# Side-chain changes in a nanobody directed at a Synechococcus nucleotidyltransferase

A helical tryptophan, with a tyrosine beside it, marks the binding site on this nucleotidyltransferase from an unclassified Synechococcus. Nearby lie a leucine-bearing strand and numerous acidic side chains. The binder is a 114-residue nanobody. All structures and binding outcomes here are computed, and none is measured.

Target sequence, possibly one domain of the protein: MAMASPPSNSNTVAEIRERKLQRRLADLRDSAERLVVGCPGGSLWLFGSLARGDWDAYSDVDMLAIAATSEDAETLADAVFSHQVADDVLALSTTEWERLRCSQDPYWQAISRDALCLAKG

Starting nanobody: QVQLVETGGGLVQPGGSLRLSCTASGFNFSIKPMTWYRQAPGKQRELVAVILNYRSRTNYTDSVRGRFTISRDNTKNMVYLQMNSLKPEDTAVYYCNVFVSGSWGQGTQVTVSS

Folding the sequences together gives this model.
């Protein structure tokens, strides 16, 4: 009995992992776009292992909620968390975002370096 | 205004333990990451530990991982640092901070010496 040849495309472990990542990112972008509608001038960003592409099935979804004021950023972050879009959300005013981007601490530097914009309101 | 008050420092022998406390006010504590920094004489302040707000996930600088534990109590607006297996190189003034705030308390001195 002859075995059918496997398809020549798209089913390696690496290809399956990449497709799962892209679907996960697309779902996050869709959710982020819906959430930022309620926050004009706000934005939502991904950071951490998912933003770097070095994730596994158990990796957390980490996001930044950025807005002109701390109050607006907090409201946006609460919406992200209450809709279960992310496991952790950091609320940042634009002033706080600038401080994070200019920080010399490796932990904060990694967050700003890795950050990937998902949506802007 | 952000205000931060650190307590619990002291003199301890190598291998000993201390628990630092920080009382925080002037911001919405429960939704902000909290941190501990330390500054040894002649050195720059360095990040020691981070605790996030929603799921209270933690991160540590390598030299304290497994020995120090950061925790928070959102009902009391407090953050803590449990320091075990203390070493002379842990000697420093310890500061808590909120995320990337430019505001600092006076800190609390930890001295590890035989």
């Amino acid at each position: 009995m002859a075995m059918a040849s496997p398809p020549s495309n798209s089913n390696t472990v690496a290809e399956i992992r990449e497709r799962k990542l892209q679907r996960r990112l697309a779902d996050l972008r869709d959710s982020a776009e819906r959430l930022v509608v309620g926050c004009p001038g706000g934005s939502l960003w991904l950071f951490g292992s998912l933003a770097r592409g070095d994730w596994d099935a158990y990796s957390d979804v980490d996001m930044l909620a950025i807005a002109a004021t701390s109050e607006d950023a907090e409201t946006l972050a609460d919406a992200v968390f209450s809709h279960q879009v992310a496991d952790d959300v950091l609320a940042l005013s634009t002033t706080e975002w600038e401080r994070l981007r200019c920080s010399q601490d490796p932990y904060w530097q990694a967050i700003s370096r890795d950050a990937l914009c998902l949506a802007k309101g | 205004q952000v205000q931060l008050v650190e307590t619990g420092g002291g003199l301890v022998q190598p291998g000993g333990s201390l628990r630092l406390s920080c009382t925080a006010s002037g911001f919405n504590f429960s939704i902000k990451p909290m941190t501990w920094y330390r500054q040894a004489p002649g050195k720059q302040r360095e990040l020691v530990a981070v605790i996030l707000n929603y799921r209270s996930r933690t991160n540590y600088t390598d030299s304290v991982r497994g020995r120090f534990t950061i925790s928070r109590d959102n009902t009391k607006n407090m953050v803590y640092l449990q320091m075990n297996s203390l070493k002379p190189e842990d000697t420093a003034v310890y500061y808590c901070n909120v995320f990337v705030s430019g505001s600092w308390g006076q800190g609390t001195q930890v001295t590890v010496s035989s």

Numbering runs sequentially along each chain and follows no antibody scheme. Changes are always in the binder, and the residues contacted are always the target's. Each mutant is made from and compared with the parent, the best design so far.

Mutant 1. Glycine goes in place of Asn53 in CDR2, which hydrogen-bonds to the backbone of target Val89. Swapping in glycine is predicted to leave the nanobody a stronger binder, and this mutant becomes the parent. Gly53 makes no steady contact, and binder Pro33 loosens from Leu90. However, binder Lys32 gains a salt bridge to Glu74, Tyr54 reaches Ala77, and Arg55 packs against Asp88. Glycine's small size and flexible backbone may let its neighbors settle closer.

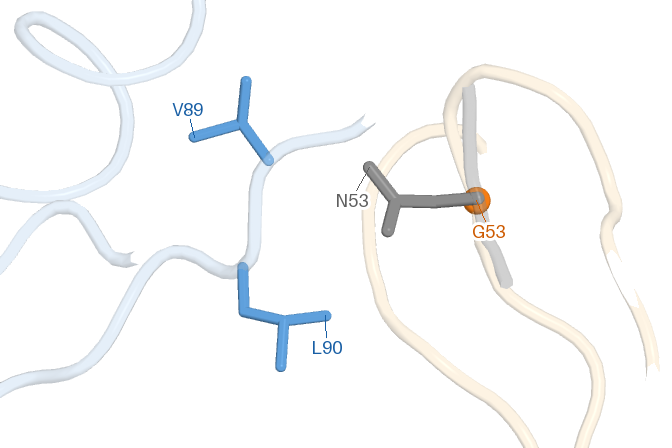
Glycine in place of Asn53 near target Val89 and Leu90, with the old side chain gray, the new residue orange and the target blue. Throughout, dashed lines are the polar contacts of just the one model drawn; the text follows the consensus of the predictions, so the two can differ.

Mutant 2. Threonine goes in place of Asn28, arginine in place of Tyr54 and asparagine in place of Phe99. Asn28 in CDR1 grazes target Glu74. Tyr54 in CDR2 lies against Ala77, Asp78, Phe81 and Val89, hydrogen-bonding to the side chain and backbone of Asp78. Phe99 in CDR3 covers Leu92, Glu96, Leu100 and Trp108. If these changes were made, binding would probably be severely compromised. Thr28 remains peripheral, Arg54 pairs with Asp78 and touches Phe81, and Asn99 retains only Leu100 and Trp108. Lost hydrophobic packing is a plausible cause, though no change is isolated.

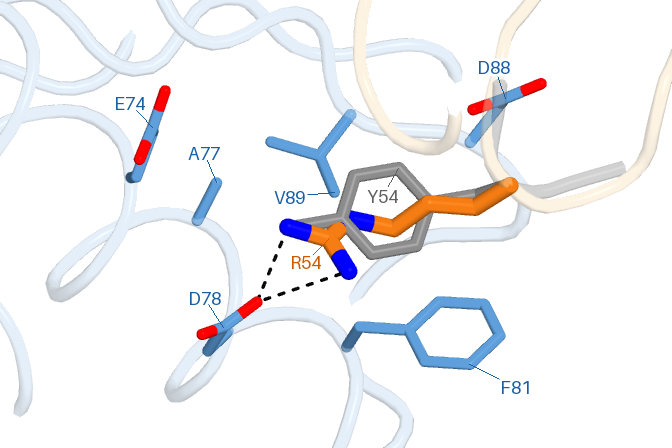
Arginine in place of Tyr54, with target Ala77, Asp78, Phe81 and Val89.

Mutant 3. Within CDR2, tryptophan goes in place of Val50, serine in place of Tyr54 and phenylalanine in place of Asn59. Val50 rests on target Tyr107 and Trp108, Tyr54 on the patch around Phe81, and Asn59 on Tyr107. Against the target, this mutant performs far worse than the parent in the prediction. No reliable bound arrangement emerges, so crowding by the new rings is only a conjecture.

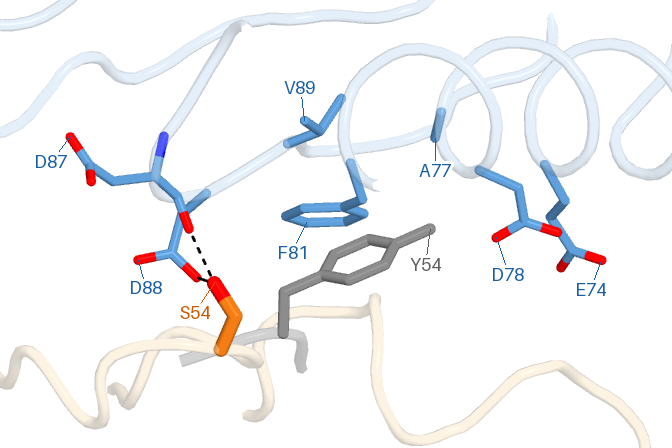
Serine in place of Tyr54, with target Asp78, Phe81 and Val89.

Mutant 4. Leucine goes in place of Ile31, and serine in place of both Arg55 and Val100. Ile31 in CDR1 touches target Glu74, and Val100 in CDR3 touches Arg99 and Trp108. Arg55 in CDR2 forms salt bridges with Asp60 and Asp87 and also meets Phe81 and Asp88. Predicted affinity decreases relative to the parent. Ser55 hydrogen-bonds to Asp88 but has no charge to offer the aspartates, while Leu31 and Ser100 only brush the target. Any of these losses could contribute.

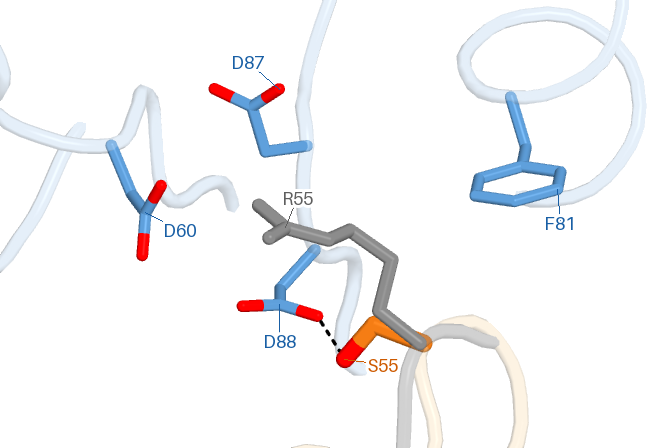
Serine in place of Arg55, with target Asp60, Phe81, Asp87 and Asp88.

Mutant 5. Valine goes in place of Ile31, alanine in place of Thr35 and proline in place of Arg57. Ile31 contacts target Glu74, Thr35 in CDR1 contacts Trp108, and Arg57 in CDR2 pairs with Asp60 and Asp62. Computed affinity is compromised. Val31 keeps Glu74, Ala35 falls short of Trp108, and Pro57 merely leans on Asp88. The missing salt bridges may matter, as may the reduced packing on the tryptophan.

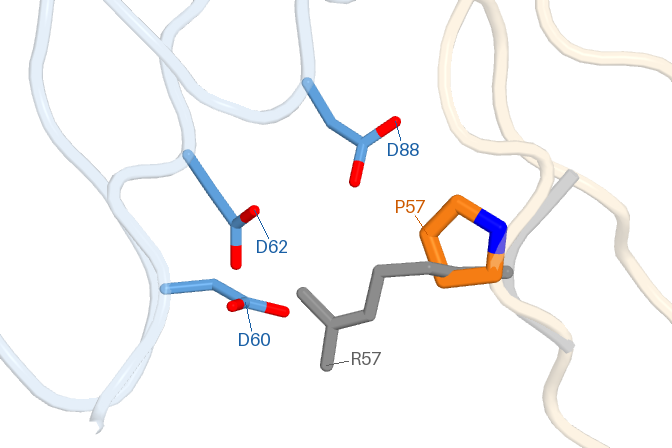
Proline in place of Arg57, with target Asp60, Asp62 and Asp88.

Mutant 6. Phenylalanine goes in place of Ile31, the neighbor of target Glu74. Swapping in the ring is expected to leave a much weaker binder. Phe31 moves onto Ala77, Asp78 and Ala91. Binder Tyr54 loses Ala77 and its bond to the Asp78 backbone, and Lys32 loses Glu74. In this parent, the two rings appear to compete for the same stretch of helix.

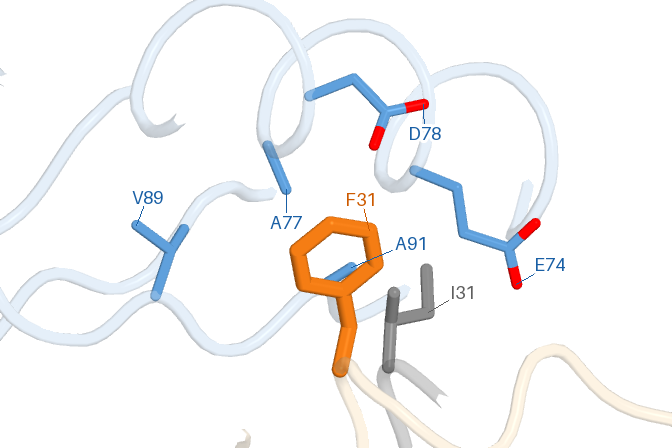
Phenylalanine in place of Ile31, with target Glu74, Ala77, Asp78 and Ala91.

Mutant 7. Phenylalanine goes in place of Tyr54, removing the hydroxyl from the ring beside target Asp78. If this change were made, binding would probably be impaired. Phe54 still packs against Ala77, Phe81 and Val89, but the hydrogen bonds to Asp78 disappear. The hydroxyl therefore seems useful in this parent.

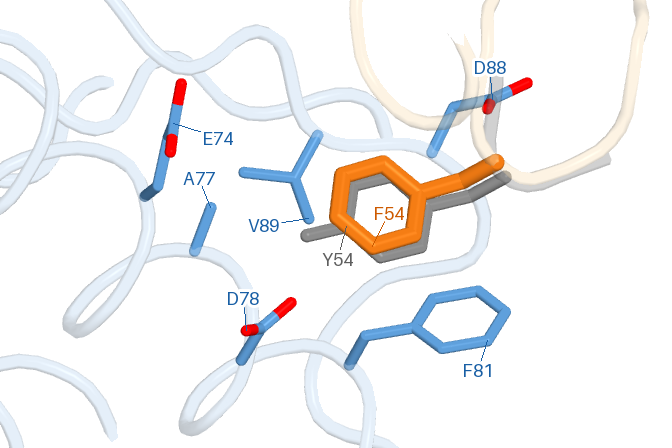
Phenylalanine in place of Tyr54, with target Ala77, Asp78, Phe81 and Val89.

Mutant 8. Leucine goes in place of Ile31, next to target Glu74, this time alone. The mutant is predicted to perform worse than the parent. Leu31 keeps that contact, but binder Arg55 loses its backbone hydrogen bond to Asp88. The different branching may shift the binder slightly, although the local contacts offer no explanation.

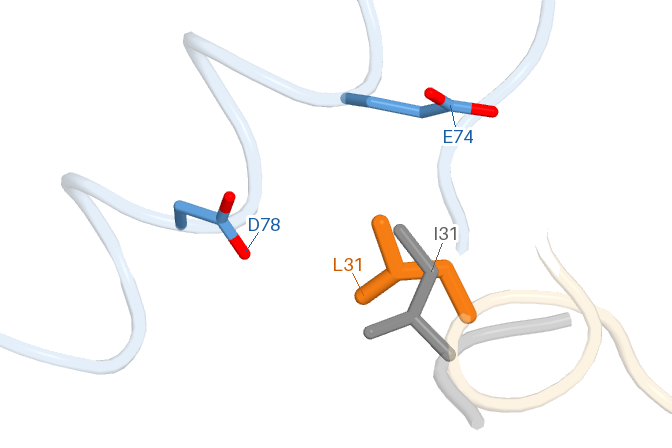
Leucine in place of Ile31, with target Glu74 and Asp78.

Mutant 9. Arginine goes in place of Lys32 in CDR1, which bridges target Glu74 and Glu96. Modelled affinity roughly matches that of the parent, which is retained. Arg32 pairs with the same glutamates, suggesting that either long, positive side chain serves.

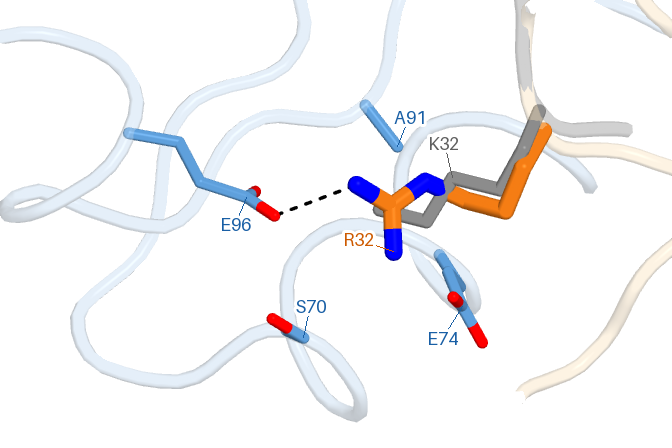
Arginine in place of Lys32, with target Ser70, Glu74, Ala91 and Glu96.

Mutant 10. Proline goes in place of Leu52, phenylalanine in place of Tyr54 and leucine in place of Val100. Leu52 in CDR2 touches target Asp88, Tyr54 bonds to Asp78, and Val100 meets Arg99 and Trp108. Predicted affinity is severely compromised. The complex is too uncertain for contacts to be assigned. Phe54 alone carries a smaller penalty, so the other changes probably add to it, perhaps because proline distorts CDR2.

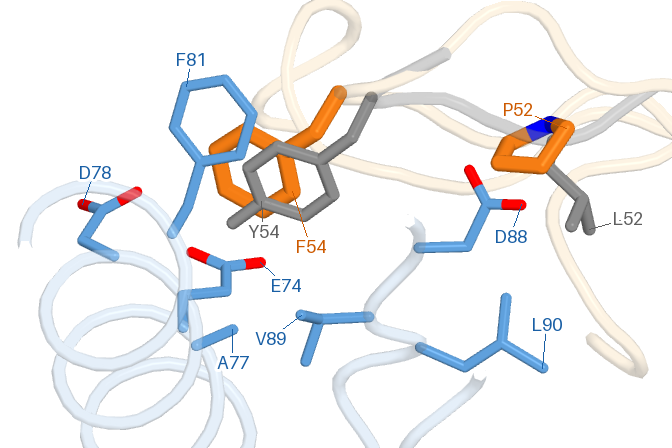
Phenylalanine in place of Tyr54 and proline in place of Leu52, with target Asp78, Phe81, Asp88 and Leu90.

Mutant 11. Asparagine goes in place of Tyr54, which spans target Ala77, Asp78, Phe81 and Val89. Swapping in asparagine is predicted to leave a far weaker binder. Asn54 retains only Phe81 from that patch and adds a backbone hydrogen bond to Asp88. The larger penalty than with phenylalanine suggests a cost for leaving Ala77 and Val89 uncovered.

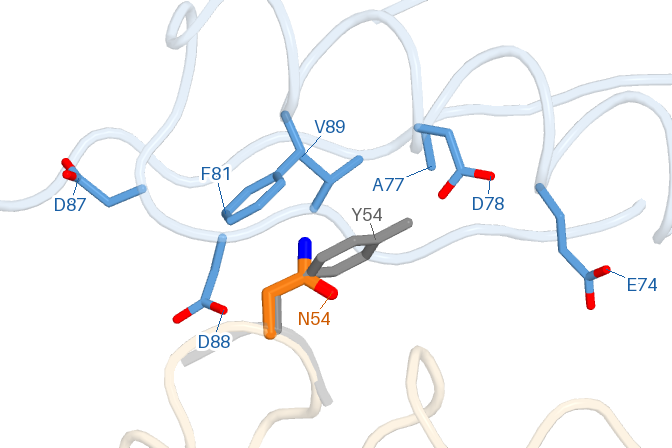
Asparagine in place of Tyr54, with target Ala77, Phe81, Asp88 and Val89.

Mutant 12. Valine goes in place of Pro33 in CDR1, which makes only glancing contact with target Leu90. If this change were made, binding would probably be essentially untouched, so the parent stays. Val33 packs against Leu90, and binder framework residue Leu47 gains a backbone hydrogen bond to Asp105. These additions apparently bring little net benefit.

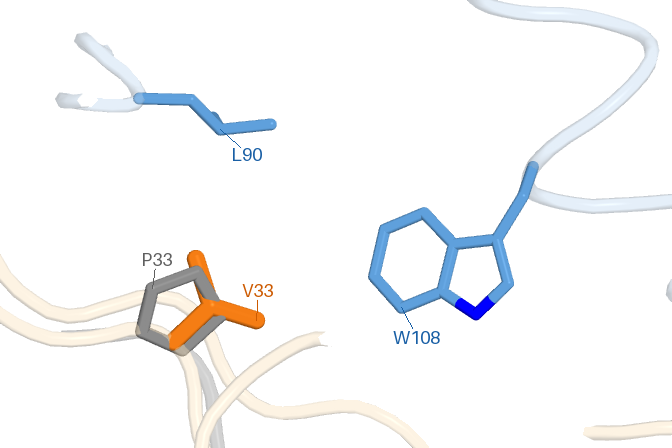
Valine in place of Pro33, with target Leu90 and Trp108.

Mutant 13. Phenylalanine goes in place of Ile31, tyrosine in place of Lys32 and arginine in place of Tyr54. The old residues respectively touch target Glu74, bridge Glu74 and Glu96, and cover the patch around Phe81. By computation, this mutant performs far worse than the parent. Phe31 spreads over Glu74, Ala77, Asp78 and Ala91, and Arg54 pairs with Asp78. Tyr32 bonds to the Ala91 backbone but forms no salt bridge, while binder Thr35 and Val100 leave Trp108. Both the lost charge at position 32 and the loosened hold on the tryptophan may contribute.

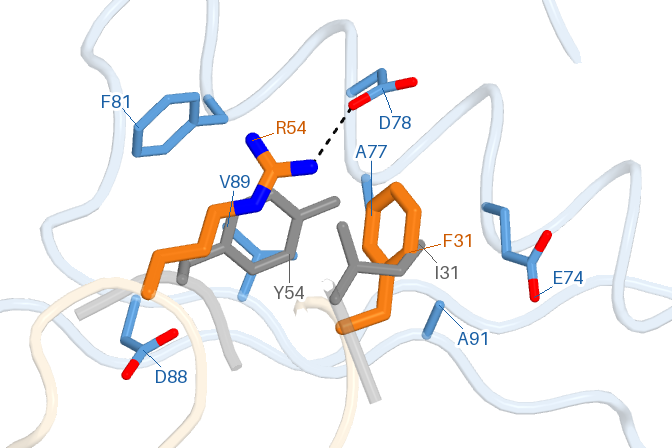
Arginine in place of Tyr54 and phenylalanine in place of Ile31, with target Glu74, Ala77, Asp78, Phe81 and Ala91.

Mutant 14. Threonine goes in place of Ser101 in CDR3, at the fringe of target Arg99. Expected affinity is about level with that of the parent, which is kept. Thr101 is equally peripheral, so its extra methyl group probably has little to engage.

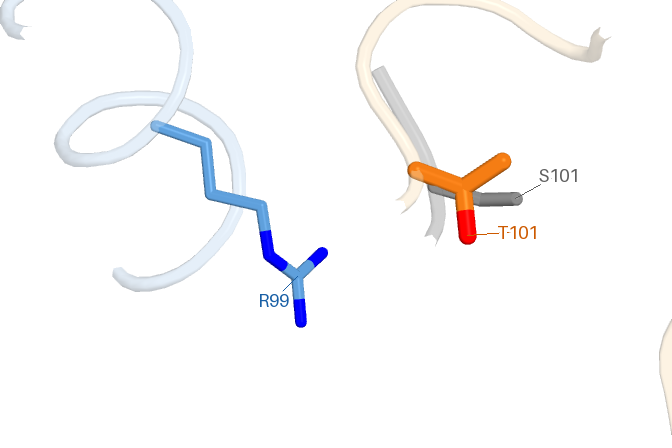
Threonine in place of Ser101, with target Arg99.

Mutant 15. Phenylalanine goes in place of Ile31, alanine in place of Pro33 and arginine in place of Tyr54. Ile31 touches target Glu74, Pro33 skims Leu90, and Tyr54 occupies the patch from Ala77 to Val89. Predicted affinity is improved, and this mutant becomes the parent. Phe31 covers Glu74, Ala77, Asp78 and Val89, and its backbone hydrogen-bonds to that of Ala91. Arg54 rests on Phe81 and bonds to Asp88 through its backbone, while Ala33 makes only light contact. Binder Asn28 now engages Glu74, and Lys32 exchanges Glu74 for Ser70 while keeping Glu96.

Phe31 seems to take over the surface that Tyr54 vacates. Yet mutant 13 also carries Phe31 and Arg54, so the gain probably depends on keeping Lys32, introducing Ala33, or both.

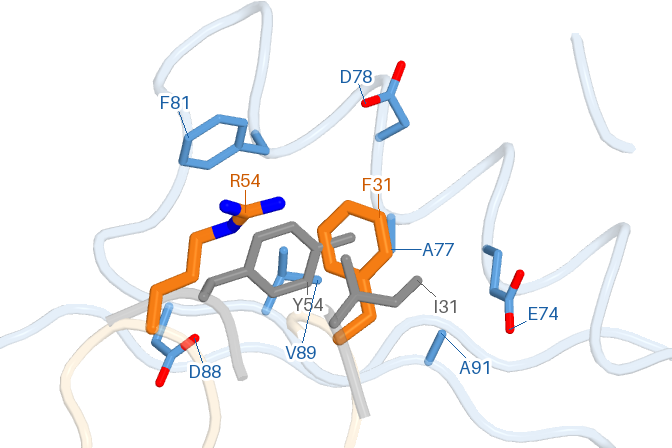
Phenylalanine in place of Ile31 and arginine in place of Tyr54, with target Ala77, Asp78, Phe81, Val89 and Ala91.

Mutant 16. Threonine goes in place of Asn28, alanine in place of Gly53 and isoleucine in place of Phe99. In the new parent, Asn28 and Gly53 make backbone hydrogen bonds to target Glu74 and Asp88 respectively, and Phe99 covers Leu90, Leu92 and Trp108. Swapping in these residues is expected to leave a weaker binder. Thr28 and Ala53 still bond to the same partners, while Ile99 trades Leu90 for Leu100. Binder Tyr37 loses its hydrogen bond to Trp108, and Lys32 its bond to Ser70. Isoleucine may fit less well than a ring, but its effect is not isolated.

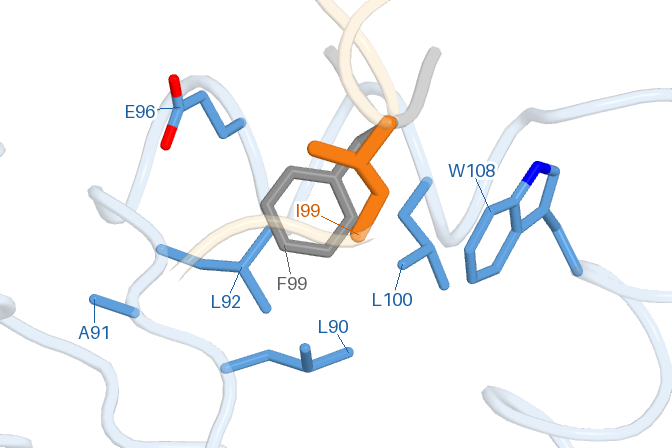
Isoleucine in place of Phe99, with target Leu90, Leu92, Leu100 and Trp108.

Mutant 17. Isoleucine goes in place of Ser56 in CDR2, which only brushes target Asp88. If this change were made, binding would probably be greatly weakened. Ile56 has no stable partner, and the contacts do not explain so large a drop. A bulky, branched side chain might disturb the loop between binder Arg55 and Arg57.

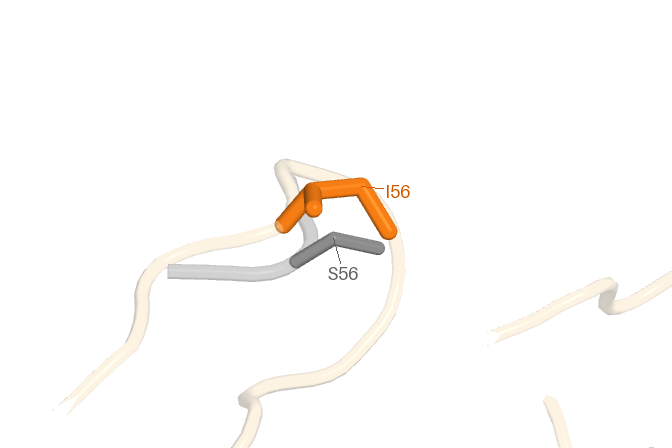
Isoleucine in place of Ser56, with no target residue near enough to draw.

Mutant 18. Leucine goes in place of Phe31, phenylalanine in place of Thr35 and glycine in place of Arg55. Phe31 covers the patch around target Ala77, Thr35 meets Trp108, and Arg55 pairs with Asp87 and bonds to Asp88. The mutant is computed to perform far worse than the parent. No dependable model of the complex results, so lost packing, crowding at Trp108 and lost charge all remain possible causes.

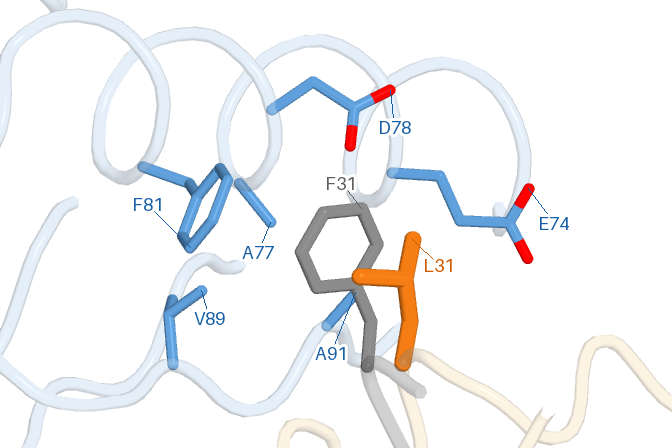
Leucine in place of Phe31, with target Glu74, Ala77, Asp78, Val89 and Ala91.

The best design overall is mutant 15, which carries Gly53 from mutant 1 together with Phe31, Ala33 and Arg54. It is predicted to bind far better than the starting nanobody, with a confidently modelled interface.

Final nanobody: QVQLVETGGGLVQPGGSLRLSCTASGFNFSFKAMTWYRQAPGKQRELVAVILGRRSRTNYTDSVRGRFTISRDNTKNMVYLQMNSLKPEDTAVYYCNVFVSGSWGQGTQVTVSS

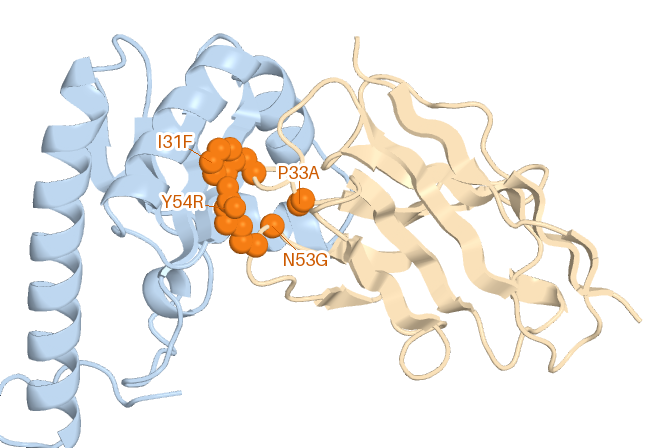
The final complex, with the target pale blue, the binder pale orange and the side chains that differ from the start as orange spheres.

Against this target, the predictions favor a close fit around Trp108. Binder Thr35, Val50, Phe99 and Val100 pack against it, with the ring of Phe99 extending over Leu90 and Leu92. Framework Tyr37 hydrogen-bonds to target Asp105 and Trp108, while binder Leu47, Val50 and Asn59 cover Tyr107. Support for these positions comes from contacts and combined changes, as none is varied alone.

The predictions also favor long, positive side chains facing the acidic residues: lysine or arginine at binder position 32 for Glu96, Arg55 for Asp87, and Arg57 for Asp60 and Asp62. The target patch around Ala77 and Val89 appears to want a single aromatic ring, either Tyr54 alongside Ile31 or, better, Phe31 accompanied by Lys32, Ala33 and Arg54. Glycine is preferred to asparagine at binder position 53.

The predictions disfavor rings at both positions 31 and 54, asparagine at 54 with nothing else covering that patch, leucine at 31 and isoleucine at 56. Combinations that remove the positive charge at 32, 55 or 57, or that put large rings at 35 or 50, also fare poorly.